Mutating a minibinder against a WHG domain-containing protein

The target is a WHG domain-containing protein from Micrococcales.

Target sequence: MSLAALAERLGVKVPSLYKHVDGLPALHRLVEVRAKSEIADVLARATVGRSRDDALDALAFAYRDWARRHPGRYEATVTAPSADDPSSMEASGRAVGVMFDALAGYGLTGDDAIDATRSFRAAIHGFIALEAVGGFGMPRDVDLTFRRLVAALRLSLGEWSRVSA

Starting binder sequence: MSSALEAALETVLDIIADLAPQVMRYQQKLKNGEEISEEDEAIRILIALFFRLQARRAGGDDDDDDDDEEEFELIAEFARAVRRRLRRR

This is the structural model for those sequences.
């Protein structure tokens, strides 16, 4: 059934009314919270029962796969939560917590865990963002490049004290 | 509260989340007074239907009317059709 046929059956004749404009900020917050909660669940499920390299691999590949399947939702997860939005703060904290748990297998806690998590996320996000806009034009298997990026991140996490020095 | 209503709300919000960039562009066009496209019109209707469902939930005015459940299914189908059309872009 076409969009036009569905709209007609629903009685939605282009009513100009947009008192909904006032609700758009609340709608955007609902979308953000939903997206952040979903990625947290995806990452948690991918890493359960895994440690160190296995957990990091599962985390990285689940992150990329989800972002490729849900690019709109992924964009909603990129910004930091507002301090005055408890639901967004909680959802962001869950995703960060999964990453911290994965990094704990490398002995990284406290400030080291924060810096390593930021570094890991930045690398994965950069890859996802470039891939999404067709930024990898050279004739080379992009999946292979991603696997090598993850391997490099594993090496850096295993030697973090040398990076942090 | 009707379980059909909650299912429709969940479906529509899920699809709005998939289309977040298109929703943001639509909002920016409204703010700037720009002309909206046919795709923007689909987004406008989707948002309007979401708020219609929210108003039904907030009113607490649920009953076992089969027409209400049929409407909720049509709204969910509209949302799915919008996603199918716009996700390829």
């Amino acid at each position: 059934m076409s969009l036009a046929a569905l709209a007609e059956r629903l009685g939605v004749k282009v009513p100009s009314l947009y008192k909904h404009v006032d609700g758009l900020p609340a709608l955007h917050r609902l979308v953000e919270v939903r997206a952040k909660s979903e990625i947290a669940d995806v990452l948690a499920r991918a890493t359960v029962g895994r440690s160190r390299d296995d957990a990091l691999d599962a985390l990285a590949f689940a992150y990329r796969d989800w972002a490729r399947r849900h690019p709109g939702r992924y964009e909603a997860t990129v910004t930091a939560p507002s301090a005055d939005d408890p639901s967004s703060m909680e959802a962001s904290g869950r995703a960060v917590g999964v990453m911290f748990d994965a990094l704990a297998g490398y002995g990284l806690t406290g400030d080291d865990a924060i810096d390593a998590t930021r570094s890991f996320r930045a690398a994965i996000h950069g890859f996802i963002a470039l891939e999404a806009v067709g930024g990898f034009g050279m004739p080379r298997d992009v999946d292979l490049t991603f696997r090598r990026l993850v391997a490099a991140l594993r090496l850096s996490l295993g030697e973090w004290s040398r990076v942090s020095a | 509260m009707s379980s059909a209503l909650e299912a429709a709300l969940e479906t529509v919000l899920d699809i709005i989340a998939d289309l977040a960039p298109q929703v943001m562009r639509y909002q920016q066009k409204l703010k700037n007074g720009e002309e909206i496209s046919e795709e923007d019109e689909a987004i406008r209707i989707l948002i309007a239907l979401f708020f219609r469902l929210q108003a039904r939930r907030a009113g607490g005015d649920d009953d076992d009317d089969d027409d209400d459940e049929e409407e909720f299914e049509l709204i969910a189908e509209f949302a799915r059709a919008v996603r199918r059309r716009l996700r390829r872009r």

All structures and binding outcomes here are computed predictions, and none has been measured in an experiment.

Mutant 1. A17, in the binder's first helix, rests against target R73 and shares a backbone hydrogen bond with it. What does A17V do to affinity? Prediction: it raises it greatly. Valine packs against target V31 and R34 as well as R73, and binder R44 picks up a contact with target L17. The branched, nonpolar side chain probably fills space that alanine leaves empty. This mutant becomes the current lead.

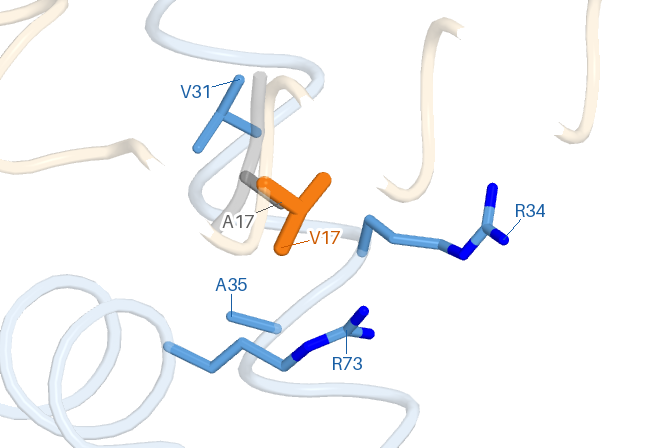
A17V is shown with target V31, R34, A35 and R73, with the old side chain in gray, the new one in orange and the target's residues in blue. Throughout, dashed lines are the polar contacts of just the one model drawn; only those that persist from model to model count as bonds in the text.

Mutant 2. Binder V17 now nestles among target V31, R34 and R73. Suppose V17N were introduced: what would happen to binding? Prediction: it would weaken sharply. Asparagine touches the same neighbors, but binder D14 loses its salt bridge to target R73. Filling this space is apparently not enough, perhaps because a polar amide gives up water here without finding good hydrogen bonds in return. Valine stays.

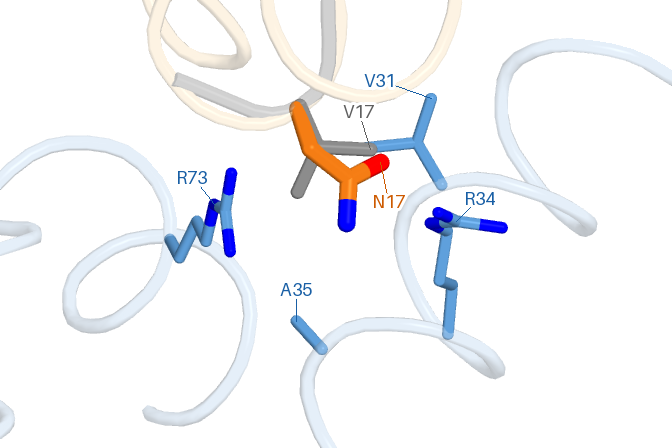
V17N is shown with target V31, R34, A35 and R73.

Mutant 3. Farther along the first helix, M24 lies against target H28. How does M24Q change affinity? Prediction: it probably leaves it unchanged. Glutamine makes no lasting contact with the target, which suggests that methionine's contact is worth little. The current lead keeps M24.

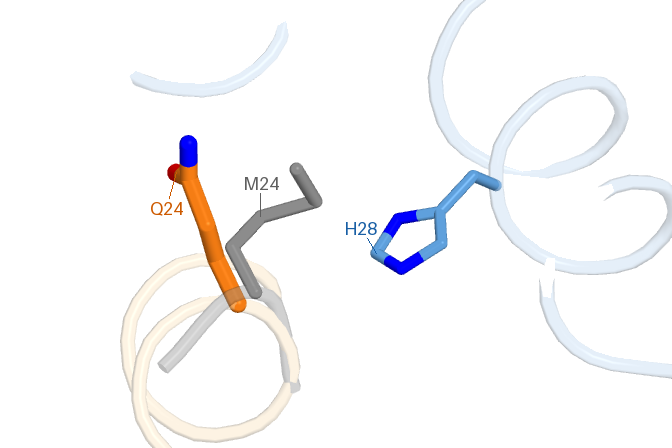
M24Q is shown with target H28.

Mutant 4. In the second helix, E41 grazes target V14 and L17, while F50 packs against target L27 and L30. What does E41Y/F50M do to affinity? Prediction: it reduces it greatly. Tyrosine finds no steady partner, and methionine holds L27 but not L30. A flexible chain may cover these leucines less well than a flat ring, though the tyrosine could also be responsible. Neither mutation is kept.

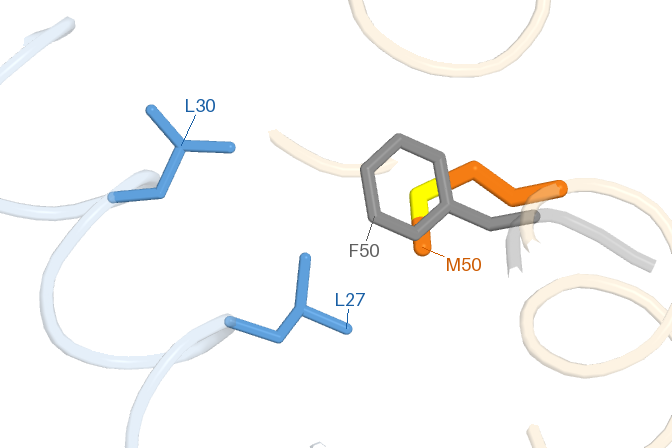
F50M is shown with target L27 and L30.

Mutant 5. E10, in the first helix, forms a salt bridge with target R34, and I45, in the second, touches V12 in a target loop. What would happen to binding with E10H/I45V? Prediction: it would probably weaken. Histidine only brushes R34, and the shorter valine has no stable target contact. Losing the charge pair is a plausible cause, but the two effects cannot be separated. The current lead stands.

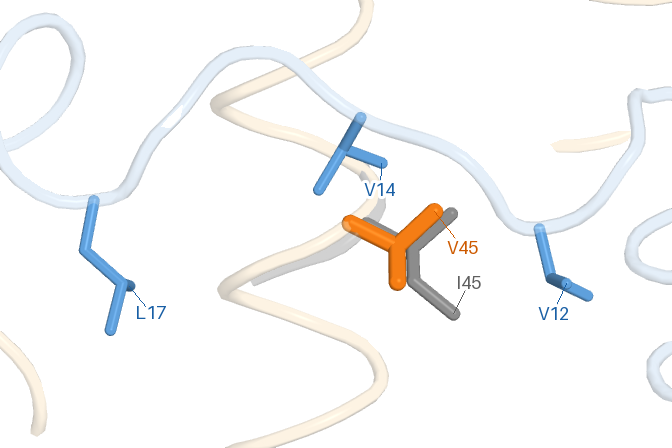
I45V is shown with target V12, V14 and L17.

Mutant 6. Binder E10 pairs with target R34, and P21, later in the same helix, sits against target G72 and E75. How does E10S/P21H change affinity? Prediction: it probably lowers it by a wide margin. Serine makes no steady contact, histidine hardly reaches E75, and binder D14 loses its backbone hydrogen bond to target R73. Both replacements of E10 thus give up the salt bridge and fare worse, although each has a companion mutation. This pair is dropped.

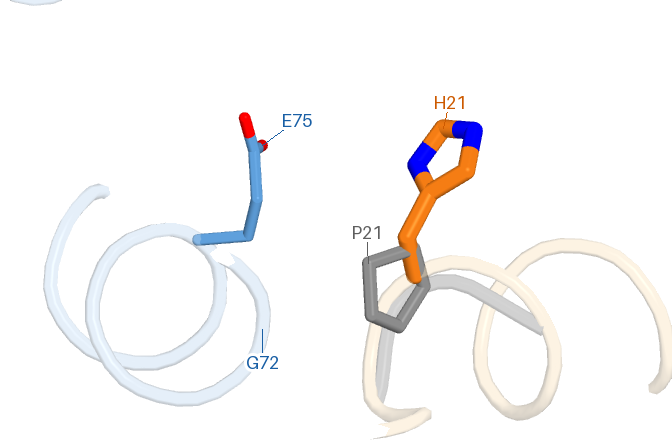
P21H is shown with target G72 and E75.

Mutant 7. Binder D14 forms salt bridges with target R34 and R73, plus a backbone hydrogen bond to R73. F51, in the second helix, lies against target H20, G23 and L27. What does D14Y/F51T do to affinity? Prediction: it reduces it severely. The model can no longer place the binder with confidence, so no new contacts can be described. Removing both an acid between two arginines and a broad aromatic surface could easily be costly. Both original residues stay.

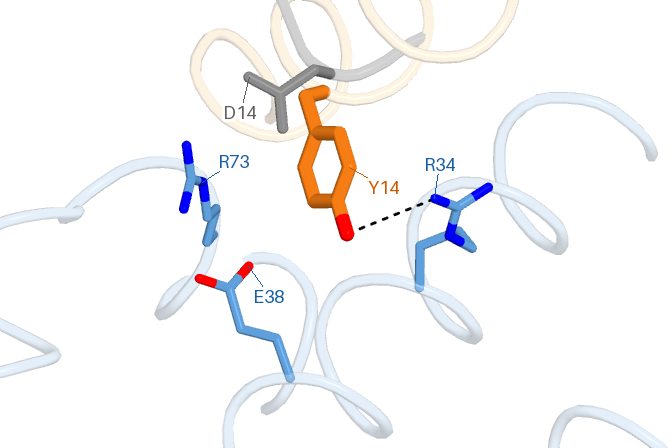
D14Y is shown with target R34, E38 and R73.

Mutant 8. Near binder D14 and its arginine partners, A20 lightly touches target V31, G72 and A76. Suppose the binder carried D14F/A20Q: how would it bind? Prediction: far more weakly. Again the placement is too uncertain to read. The common thread with mutant 7 is a bulky, uncharged ring replacing aspartate, which points to D14 as an anchor, though glutamine might also crowd position 20. The current lead is unchanged.

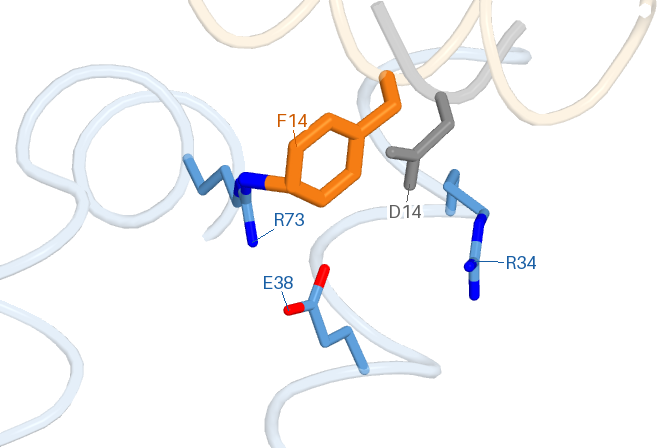
D14F is shown with target R34, E38 and R73.

Mutant 9. In the third helix, L74 packs against target R9 and L10, and F78 covers target L3, L6, A7 and L10. How does L74A/F78Q change affinity? Prediction: it probably stays about the same. Alanine loses steady contact and glutamine keeps only L10, while binder I75 and E77 let go of target L10 and L6. However, binder I45 gains target L3 and A7. That repacking may compensate, or this patch may matter less than its size suggests. The mutations are not carried forward.

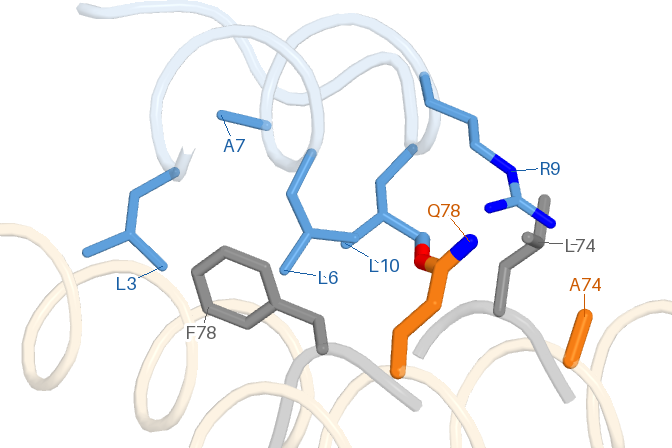
L74A and F78Q are shown with target L3, L6, A7, R9 and L10.

Mutant 10. Binder E41 makes only glancing contact with target V14 and L17. What does E41D do to affinity? Prediction: it leaves it essentially alone. Aspartate keeps the charge but has no steady partner, as might be expected at the edge of an interface. Binder F50 also slips off target L30, so losing that contact is unlikely to explain mutant 4 by itself. E41 remains.

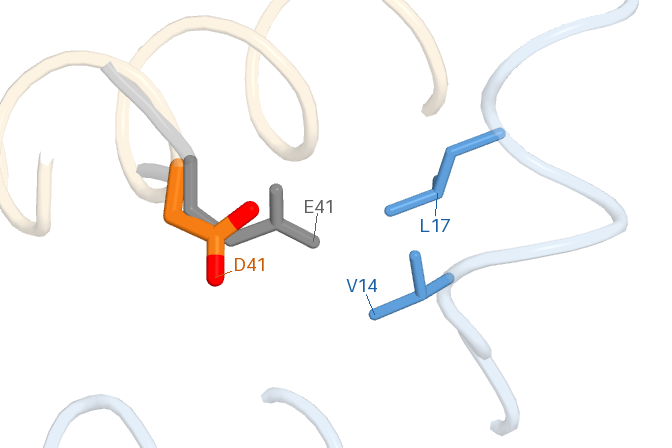
E41D is shown with target V14 and L17.

Mutant 11. In the current lead, Q27 of the first helix rests on target L24, and I45 on target V12. What would Q27E/I45N do to binding? Prediction: it would likely improve it. Glutamate keeps L24 and hydrogen-bonds to target H28, while asparagine still touches V12. A carboxylate is a good acceptor for a histidine's NH, and a polar residue may be comfortable beside the target's loop, but neither mutation is tested alone. The pair joins A17V in the current lead.

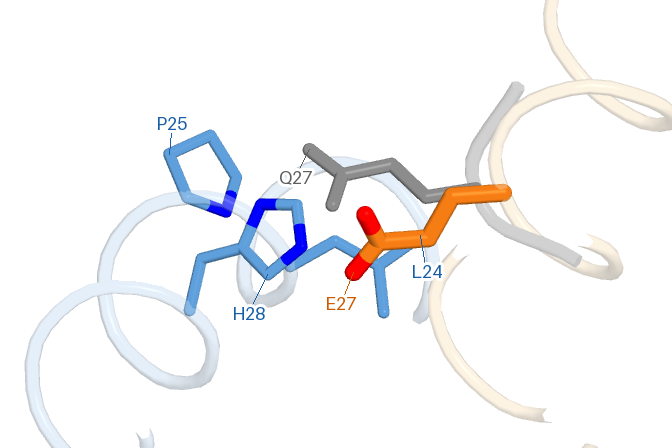
Q27E is shown with target L24, P25 and H28.

Mutant 12. R44, in the second helix, now leans on P15 in a target loop, and binder L74 touches target R9 and L10. How does R44K/L74M change affinity? Prediction: probably very little. Lysine has no steady contact, while methionine adds target L6 to leucine's partners. Elsewhere, binder M24 leaves target H28, and binder R83 comes near the similarly charged target R73. Both swaps preserve the side chain's general character, and small gains and losses may cancel. Neither is adopted.

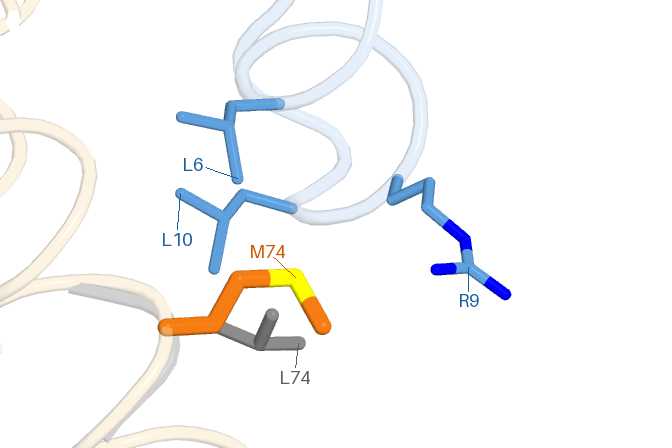
L74M is shown with target L6, R9 and L10.

Mutant 13. Binder P21 sits against target G72 and E75, and binder F78 spans target L3, L6, A7 and L10. What does P21H/F78W do to affinity? Prediction: it reduces it greatly. Histidine hydrogen-bonds to E75, but tryptophan keeps only L3 and L6. Binder A20 and M24 gain target G72 and E75, respectively, while the D14 backbone bond to target R73, the M24 contact with target H28 and the N45 contact with target V12 disappear. Both P21H mutants lose that D14 bond, hinting that histidine displaces the first helix, though tryptophan may contribute here. The pair is discarded.

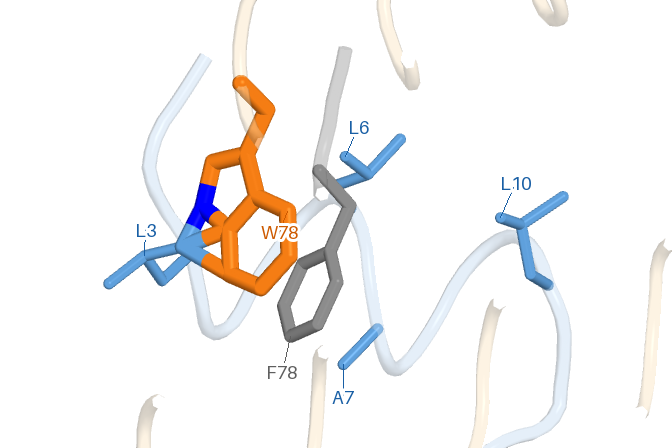
F78W is shown with target L3, L6, A7 and L10.

Mutant 14. Binder R44 packs against target P15. Suppose R44Q were introduced alone: what would happen to binding? Prediction: it would probably weaken. Glutamine just skims target L17 and H20, binder M24 leaves target H28, and binder R83 approaches target R73. Mutant 12 shows the same shifts elsewhere and also loses P15, so the contacts do not explain the difference. Positive charge at 44 may matter, unless L74M masked a cost of lysine. Arginine stays.

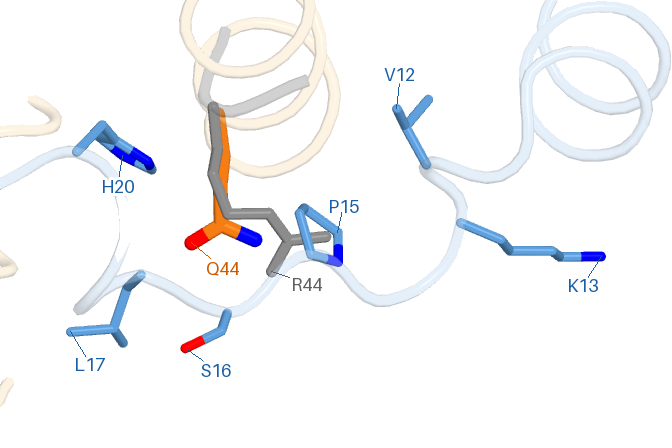
R44Q is shown with target V12, K13, P15, S16, L17 and H20.

Mutant 15. Binder P21 contacts target G72 and E75, and I75, in the binder's third helix, contacts target L10. How does P21G/I75A change affinity? Prediction: it probably leaves it unchanged. Both smaller residues only graze their old partners, and binder F50 and F51 lose target L30 and H20, respectively. In exchange, binder M24 touches target E75, binder R25 forms a salt bridge with it, and binder R44 makes a backbone hydrogen bond to target H20. Position 21 seems to accept shrinking more readily than added bulk. The current lead is retained.

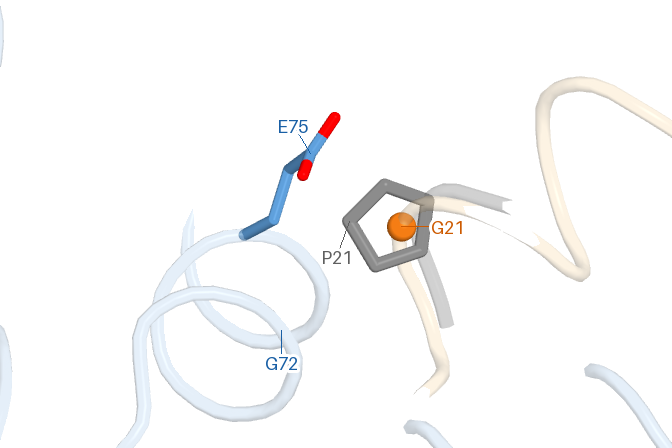
P21G is shown with target G72 and E75.

Mutant 16. In the first helix, L13 now scarcely touches target R34, and M24 rests on target H28. What does L13F/M24F do to affinity? Prediction: it raises it. F13 reaches target L27, L30, V31 and R34, while F24 adds target V31 and A76 to H28. Binder I16 and F50 give up target L27 and L30, respectively, both of which F13 now covers. The rings probably bury more of the nonpolar surface around V31, although their separate contributions are unknown. Both enter the current lead.

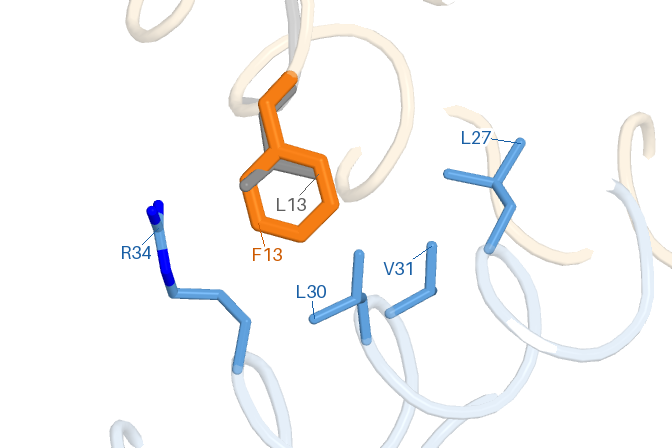
L13F is shown with target L27, L30, V31 and R34.

Mutant 17. Binder F24 lies against target H28, V31 and A76, and A81, in the third helix, touches target L3. What would happen to binding with F24N/A81E? Prediction: it would weaken sharply. Asparagine barely reaches H28, and binder E27 loses its packing against that histidine, though binder I16 regains target L27. Glutamate still touches L3. Losing the ring may hurt, but polar glutamine was tolerated at 24 in an earlier lead, so placing a charge against leucine could share the blame. Neither mutation is kept.

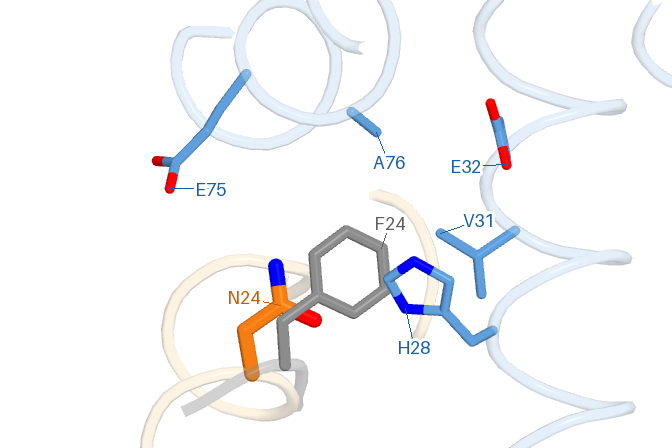
F24N is shown with target H28, V31, E32, E75 and A76.

The best design overall is mutant 16, which carries L13F/A17V/M24F/Q27E/I45N. It is predicted to bind far better than the starting binder, and its interface is modelled with confidence.

Final binder sequence: MSSALEAALETVFDIIVDLAPQVFRYEQKLKNGEEISEEDEAIRNLIALFFRLQARRAGGDDDDDDDDEEEFELIAEFARAVRRRLRRR

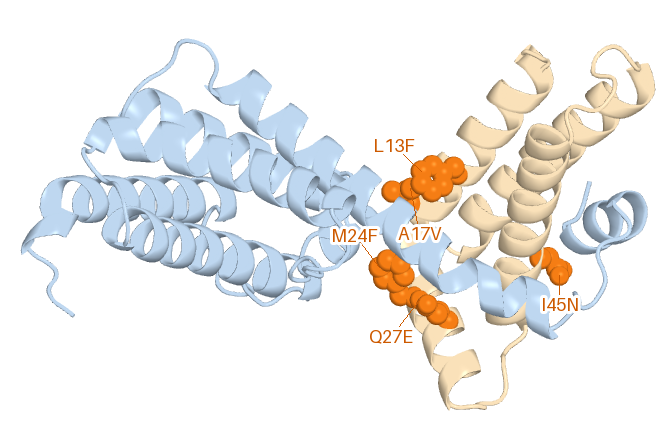
The final complex is shown with the target in pale blue, the binder in pale orange and the side chains that differ from the start as orange spheres.

What does this target want from a binder? The predictions favor a first helix that combines nonpolar packing with well-placed acids. The clearest single gain is valine at binder position 17, against target V31, R34 and R73. Phenylalanines at 13 and 24, favored as a pair, extend that coverage to target L27, H28, L30 and A76. Around them, E10, D14 and D18 pair with target R34 and R73, and E27, favored together with N45, hydrogen-bonds to target H28.

On the second helix, the predictions support keeping R44 beside the target's loop and, less directly, F50 and F51 against target L27. The third helix covers target L3, L6 and L10 but appears more forgiving, since smaller residues at 74, 75 and 78 are tolerated.

The predictions argue most directly against asparagine at 17 and glutamine at 44. With the caution that the evidence comes from paired mutations, they also disfavor removing the acid at 10, putting an aromatic ring at 14, placing histidine at 21, and combining a small polar residue at 24 with an acid at 81.